Researcher: How does this 88-residue minibinder sit on its target, a chitinase from a flowering plant?

Target sequence: MTNGFKTLGGNYNYGQADKAIGKDLIANLDLVATDPVVSFRTTIWFWMTPQGNKPSSHDVITGRWSPSAADTSAGRVPGYGVITNIINGGLECGHGQDDRVASRIEFYRRYSQILGVSPGDNLDCYNQRPFA

Starting design: ESALEELKRRFTRFLERNGHAALIDQVSQVLEELRRRARRRDPADLEEDVFSLLIVLARIQGRSDDDESIEELAELLEEVFVVLAEDR

This is the structural model for those sequences.
Amino acid sequence: MTNGFKTLGGNYNYGQADKAIGKDLIANLDLVATDPVVSFRTTIWFWMTPQGNKPSSHDVITGRWSPSAADTSAGRVPGYGVITNIINGGLECGHGQDDRVASRIEFYRRYSQILGVSPGDNLDCYNQRPFA
Amino acid sequence: ESALEELKRRFTRFLERNGHAALIDQVSQVLEELRRRARRRDPADLEEDVFSLLIVLARIQGRSDDDESIEELAELLEEVFVVLAEDR
Repeated sequence: MTNGFKTLGGNYNYGQADKAIGKDLIANLDLVATDPVVSFRTTIWFWMTPQGNKPSSHDVITGRWSPSAADTSAGRVPGYGVITNIINGGLECGHGQDDRVASRIEFYRRYSQILGVSPGDNLDCYNQRPFA
Repeated sequence: ESALEELKRRFTRFLERNGHAALIDQVSQVLEELRRRARRRDPADLEEDVFSLLIVLARIQGRSDDDESIEELAELLEEVFVVLAEDR
């Protein structure tokens, strides 16, 4: 799920991440693949930053995202599930039950339980269409 | 003493400043669970676990639009990832 750096593939998203974290990621694609700090910072930037028609994952989990009509039509609703869709939906969402998705939900539930908070609703993306 | 114990103290200060002192022991428990999981050597799983922790902590912070608090949380979690990824 969180290997979004590999899915960025030297596209527009690398250029946006480059601006945010002060690294020349377009010129140094190996840096994303080989430096765990750069890798993690780029993931955090992506989590905080809306991309096209994708909201930021932060806006989703803090309750600040309102689905568009297109989102509603696609089954994309607020919750942990649409965050999976934002990050890796093309591979993991919209295919029905998915073991990787279920495993990540299990960890999310576990941490929510330890920290004493509800995990919320809409935890999977099994029937959500991926973002474009 | 250890890098993880230092991170726990930094999390304690963060939680106190943000009004969540009641979660100190629970956050420490999550960090120990992350440490145990990291020893199984799968960096992709560790990144996902740390990201899941970020999500839960952001939910707890809730309405915090305070860029300073979010940036501090991200820095703490980056260091968690680095420490635990470098551990093995």

Modeller: Binder helix 3 lies across a largely hydrophobic target surface that includes Trp47, Ile61, Tyr108 and Tyr111. Helix 2 flanks it near the target's Arg110 and Ile114, and helix 4 reaches the target's Phe40 and Arg41. All structures and outcomes here are computer predictions, with nothing measured at the bench. Each step modifies the template, meaning the best design so far.

Researcher: Step 1 is R37A+E48A+L53I. Arg37 in helix 2 touches the target's Phe107. In helix 3, Glu48 forms a salt bridge with target Arg104, and Leu53 grazes target Tyr111 and Leu115. What happens?

Modeller: Predicted affinity holds steady, so the template stays. Ala37 nearly loses Phe107, Ala48 touches Arg104 without the charge pairing, and Ile53 rests against Tyr111. The salt bridge may be dispensable.

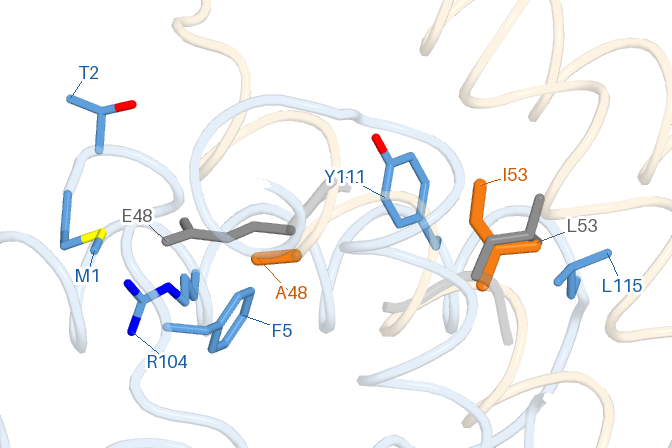
E48A and L53I near target Arg104, Tyr111 and Leu115, with old side chains gray, new ones orange and target residues blue. Dashes in these pictures mark polar contacts in a single prediction; the description keeps to bonds found in a majority of the models.

Researcher: What about R63P? This binder loop residue has no consistent target contact.

Modeller: The predicted effect is neutral, and the replacement is dropped. Proline meets the target's Thr62 and its backbone hydrogen-bonds to target Arg64, but these peripheral contacts seem to add little.

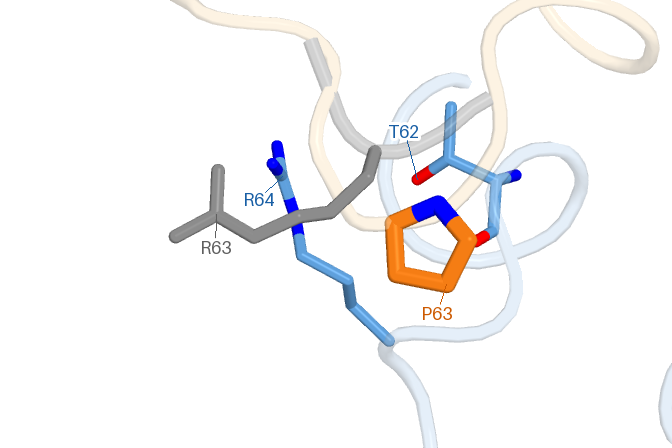
R63P beside target Thr62 and Arg64.

Researcher: Next is Q26R+E48D+R59Q. Gln26 in helix 2 lies against target Ile114 and Leu115, and Glu48 pairs with Arg104. Arg59 in helix 3 touches target Ile61 and hydrogen-bonds to the backbone of target Ser118.

Modeller: It performs like the template in silico and is not kept. Arg26 adds a hydrogen bond to Ile114's backbone, while Asp48 gives up the salt bridge but bonds to the backbone of target Phe5. Gln59 keeps arginine's contacts and bonds to target Tyr108. Gains and losses may cancel.

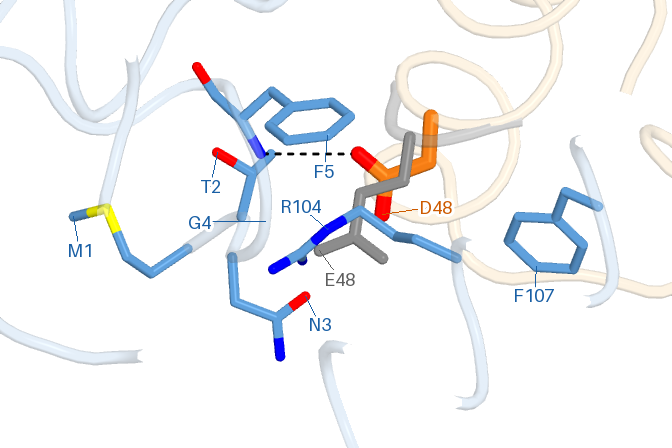
E48D near target Phe5, Arg104 and Phe107.

Researcher: And R59E alone, at that contact with Ile61 and Ser118?

Modeller: It is predicted to bind worse, so arginine stays. Glutamate keeps Ile61 and bonds to Tyr108, but loses Ser118. Since glutamine was tolerated, albeit with other replacements, negative charge may be unwelcome near the target loop's backbone oxygens.

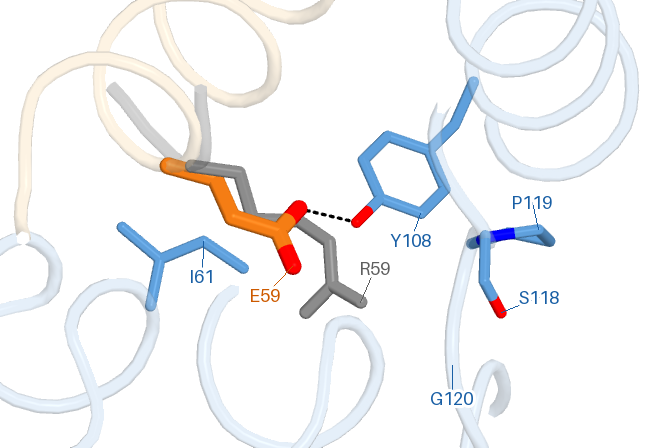
R59E among target Ile61, Tyr108 and Ser118.

Researcher: Step 5 is L23F+L54V+V82S. Leu23 in helix 2 brushes target Leu115, Leu54 in helix 3 rests on target Trp47, and Val82 in helix 4 skims target Val37.

Modeller: Predicted affinity falls sharply, and the set is discarded. Phe23 reaches target Leu115 and Val117, Ser82 remains marginal, and Val54 trades Trp47 for target Ile44. Valine is shorter and less suited to helices than leucine, which could matter, but its effect isn't isolated.

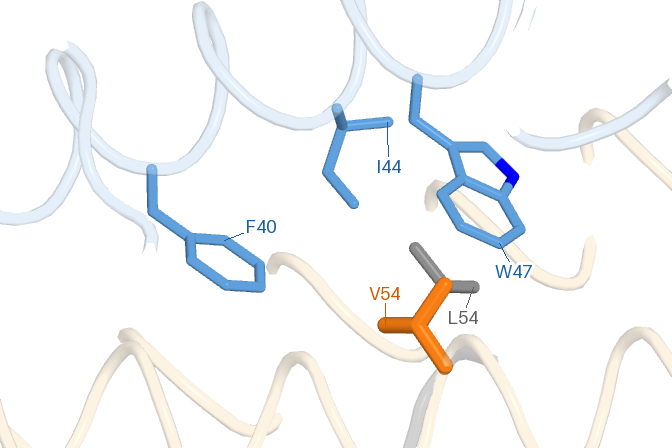
L54V near target Phe40, Ile44 and Trp47.

Researcher: How does L34F+L54H+R59Y fare? Leu34 in helix 2 touches target Tyr111, Leu54 covers Trp47, and Arg59 meets Ile61 and Ser118.

Modeller: By the model it is about as likely to bind, so the template stands. The new rings keep Tyr111, Trp47 and Ile61 respectively, though the Ser118 bond goes. Binder Asp49 gains a salt bridge to target Arg110, perhaps offsetting helix 2's lost contacts with Ile114.

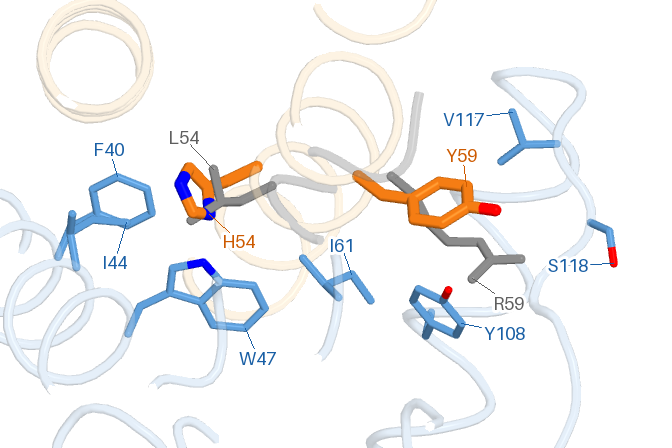
R59Y and L54H with target Trp47, Ile61 and Ser118.

Researcher: What does L34M do by itself, where leucine meets Tyr111?

Modeller: The predicted effect is positive, and this becomes the template. Methionine still touches Tyr111, and the binder's Arg37 and Asp49 now hydrogen-bond to that tyrosine. A flexible, unbranched side chain probably lets these neighbours settle around the ring.

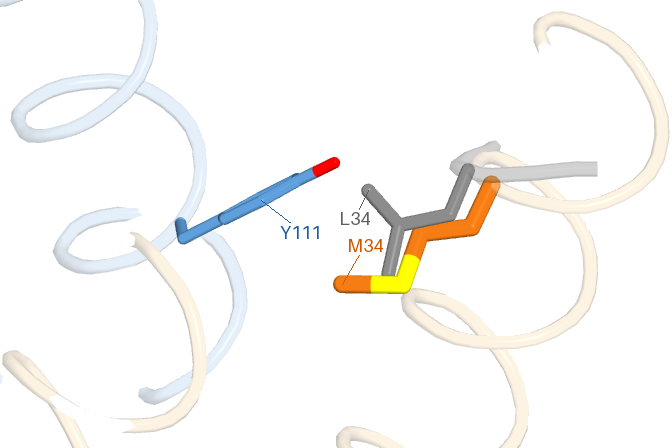
L34M against target Tyr111.

Researcher: Step 8 is V27P+E78D+F81H. Val27 in helix 2 grazes Leu115. In helix 4, Glu78 touches target Phe40 and pairs with target Arg41, while Phe81 covers target Pro36 and Phe40.

Modeller: Predicted binding is essentially unchanged, and none is carried forward. Pro27 leaves the target, Asp78 keeps only the salt bridge, and His81 just brushes Pro36. New hydrogen bonds from binder His20 and Gln26 to the target backbone may compensate.

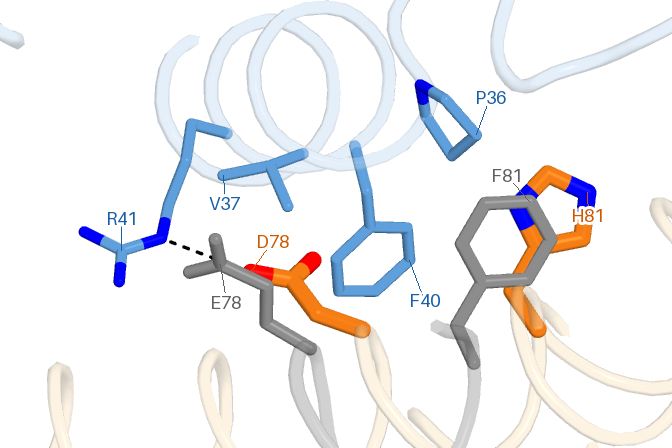
E78D and F81H near target Pro36, Phe40 and Arg41.

Researcher: What about R59K, again where arginine contacts Ile61 and Ser118?

Modeller: Predicted affinity stays level, and arginine remains. Lysine lies against target Ile61 and Val117 without the Ser118 bond, so that bond looks optional when a slender, positive side chain fills the space.

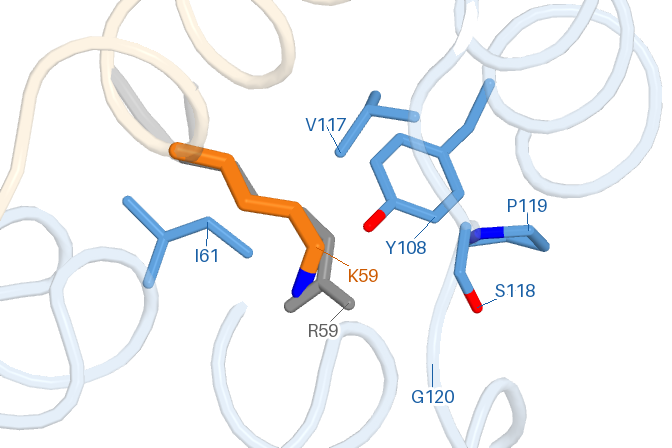
R59K among target Ile61, Val117 and Ser118.

Researcher: Now E48Q+L54V+R63E. Glu48 pairs with Arg104 and Leu54 rests on Trp47. In this template, binder Arg63 hydrogen-bonds to the target loop at Thr62, Gly63 and Arg64.

Modeller: This underperforms in silico and is set aside. Gln48 and Glu63 only graze target Arg104 and Arg64, while Val54 still touches Trp47. Valine at 54 has now featured in both a large and a plain predicted decline, making it a suspect, though the lost loop bonds could also contribute.

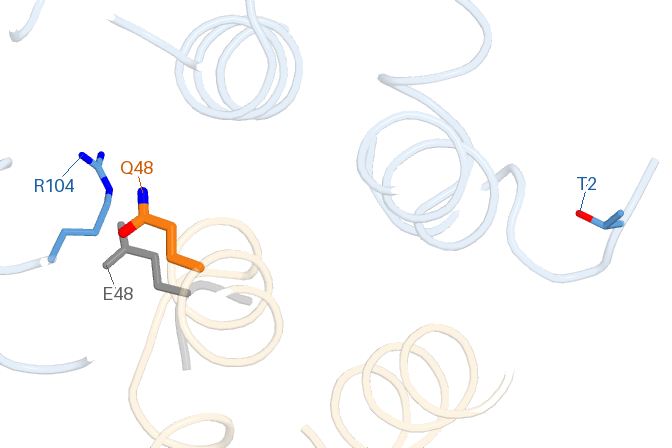
E48Q beside target Thr2 and Arg104.

Researcher: Step 11 is E33D+L77P+F81D. Glu33 in helix 2 forms a salt bridge with Arg110. In helix 4, Leu77 touches Phe40, and Phe81 contacts both Pro36 and Phe40.

Modeller: It is far less likely to bind, by the model, and is rejected. The binder can't be placed reliably, so its contacts are unknown. Proline may break helix 4, and Asp81 would put charge against a hydrophobic patch, but neither is tested alone.

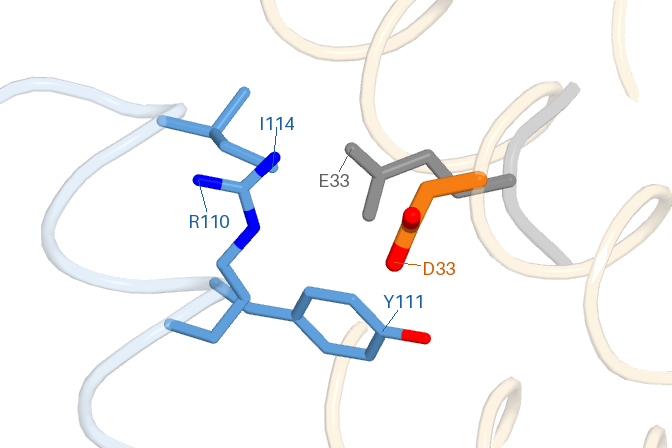
E33D near target Arg110, Tyr111 and Ile114, with the variant overlaid on the earlier design's pose.

Researcher: And D49F+I60M+E78Q? In helix 3, Asp49 bonds to Tyr111 and Ile60 nestles against target Leu115 and Val117. Glu78 touches Phe40 and pairs with Arg41.

Modeller: The predicted effect is strongly negative, so the template stays. No trustworthy binding arrangement emerges to explain it. Phenylalanine might crowd Tyr111, and glutamine cannot form the salt bridge, but these are chemical guesses.

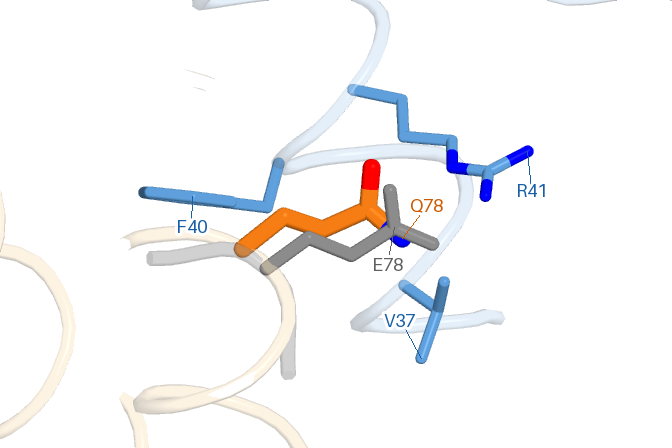
E78Q with target Val37, Phe40 and Arg41.

Researcher: Next is I55R+V56A+I70T. In helix 3, Ile55 sits among target Trp47, Ile61, Tyr80 and Tyr108, and Val56 among target Tyr108, Tyr111, Ser112 and Leu115. Ile70 in helix 4 touches target Met48 and His58.

Modeller: It is predicted to bind much worse and is dropped. Arg55 bonds to Tyr80 but loses Ile61, Ala56 hardly reaches its neighbours, and Thr70 keeps its partners. A bulky charge in one pocket and an underfilled pocket beside it are plausible causes.

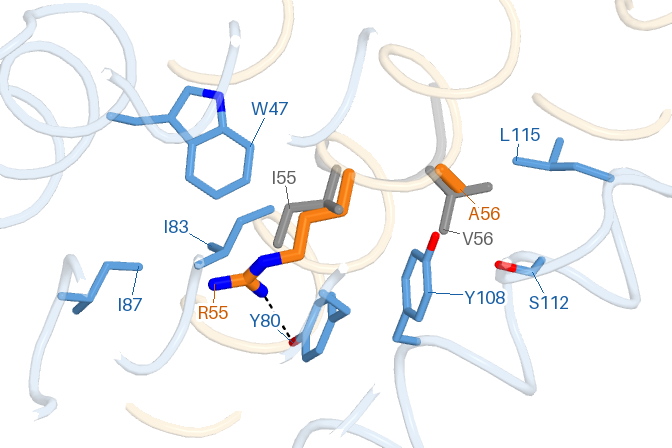
I55R and V56A among target Trp47, Tyr80, Tyr108 and Leu115.

Researcher: Step 14 is Q26N+E48G+I55T. Gln26 lies on Ile114 and Leu115, Glu48 pairs with Arg104, and Ile55 occupies that aromatic pocket.

Modeller: Predicted affinity rises, and all three enter the template. Asn26 adds a hydrogen bond to Ile114's backbone, and Gly48 has no lasting target contact. Thr55 hydrogen-bonds to Trp47 while still touching Ile61, Tyr80 and Tyr108. Threonine may suit the pocket by combining a compact branched shape with a hydroxyl, though the gain belongs to the set.

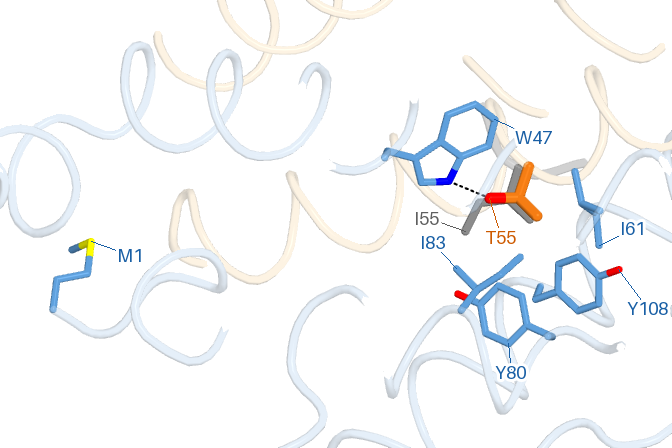
I55T among target Trp47, Ile61, Tyr80 and Tyr108.

Researcher: What about P43F? Binder Pro43 in helix 3 only skims target Pro36.

Modeller: The design is neither more nor less likely to bind, by the model, so proline stays. Phenylalanine makes fuller contact with Pro36, but extra surface at this edge apparently brings little.

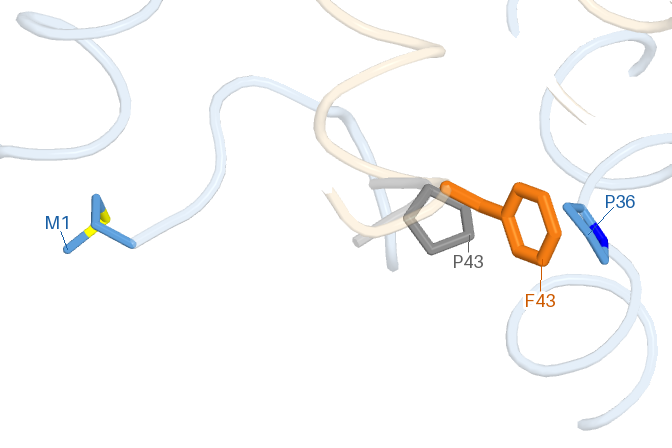
P43F near target Met1 and Pro36.

Researcher: And R59W, replacing the arginine at Ile61 and Ser118?

Modeller: Predicted affinity falls, and arginine is retained. Tryptophan touches Ile61 and Val117 and lacks the Ser118 bond. Lysine did the same without penalty, so the large, rigid ring may fit poorly here. The contacts alone don't explain the difference.

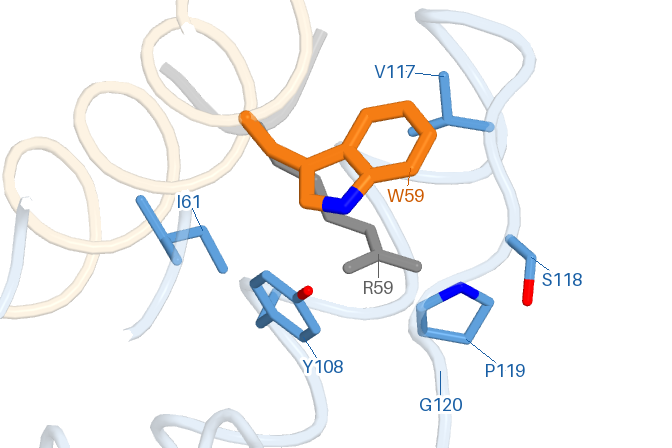
R59W among target Ile61, Val117 and Ser118.

Researcher: Step 17 is D49S+S52A+L77M. Asp49 now only brushes target Phe107 and Tyr111. Ser52 in helix 3 bonds to Tyr80 and touches Tyr108 and Tyr111, while Leu77 grazes Phe40.

Modeller: This outperforms the template in silico and replaces it. Ser49 sits against Phe107 and Tyr111. Ala52 gives up the hydrogen bond but contacts Phe107, Tyr108 and Tyr111, and Met77 stays marginal. Small, uncharged residues probably let helix 3 fit these rings snugly, although no replacement is isolated.

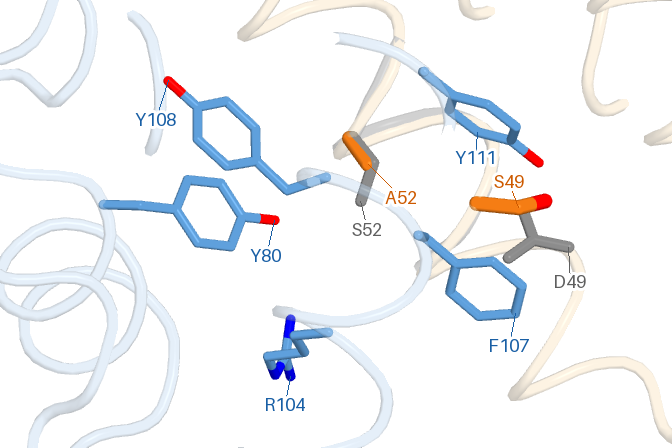
S52A and D49S against target Phe107, Tyr108 and Tyr111.

Researcher: What about D45T+V56F+R59K? Asp45 in helix 3 skims target Ser103 and Phe107, Val56 fills its pocket by Tyr108 and Tyr111, and Arg59 meets Ile61 and Ser118.

Modeller: Predicted binding is far worse, so the template is kept. The binder shifts, with Thr45 on Phe107 and Lys59 on Ile61. Phe56 touches Leu115 and Val117 but loses both tyrosines and Ser112. Lysine alone was tolerated on an earlier template, so an oversized residue at 56 is the likeliest cause.

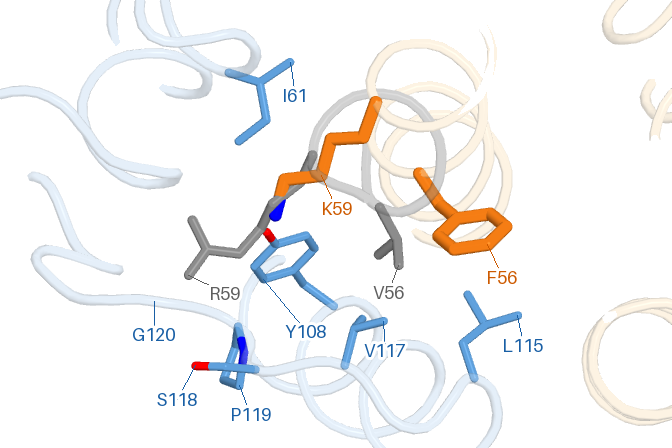
R59K and V56F near target Ile61, Tyr108, Leu115 and Val117.

Researcher: Which design is best overall?

Modeller: The one from step 17, carrying Q26N+L34M+E48G+D49S+S52A+I55T+L77M. It is predicted to bind far better than the start, with a confidently modelled interface.

Final design: ESALEELKRRFTRFLERNGHAALIDNVSQVLEEMRRRARRRDPADLEGSVFALLTVLARIQGRSDDDESIEELAELMEEVFVVLAEDR

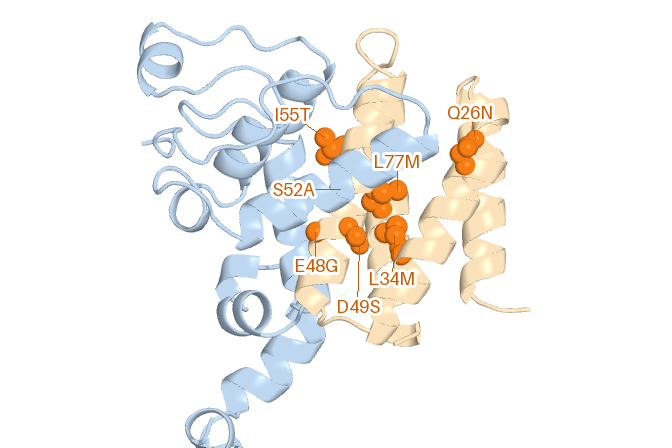
The whole final complex, with the target pale blue, the binder pale orange and side chains that differ from the start as orange spheres.

Researcher: What does this target want from a binder?

Modeller: The predictions favor a helix 3 fitted closely to the target's aromatic residues. That means small, uncharged side chains at binder positions 49 and 52, threonine at 55 to bond with target Trp47, and valine at 56. Binder Phe51 and Leu54 cover Trp47, Ile60 meets target Leu115 and Val117, and arginine or lysine suits position 59.

On the flanks, methionine at 34 against target Tyr111 is the only replacement with a predicted gain on its own. The best design also bonds binder Asn26 to target Ile114's backbone and keeps salt bridges from binder Glu33 and Glu78 to target Arg110 and Arg41. The bridge from position 48 appears unnecessary.

The predictions disfavor glutamate or tryptophan at 59. With less certainty, because these came in combinations, they also argue against valine at 54, arginine at 55, shrinking or enlarging Val56, and proline within helix 4.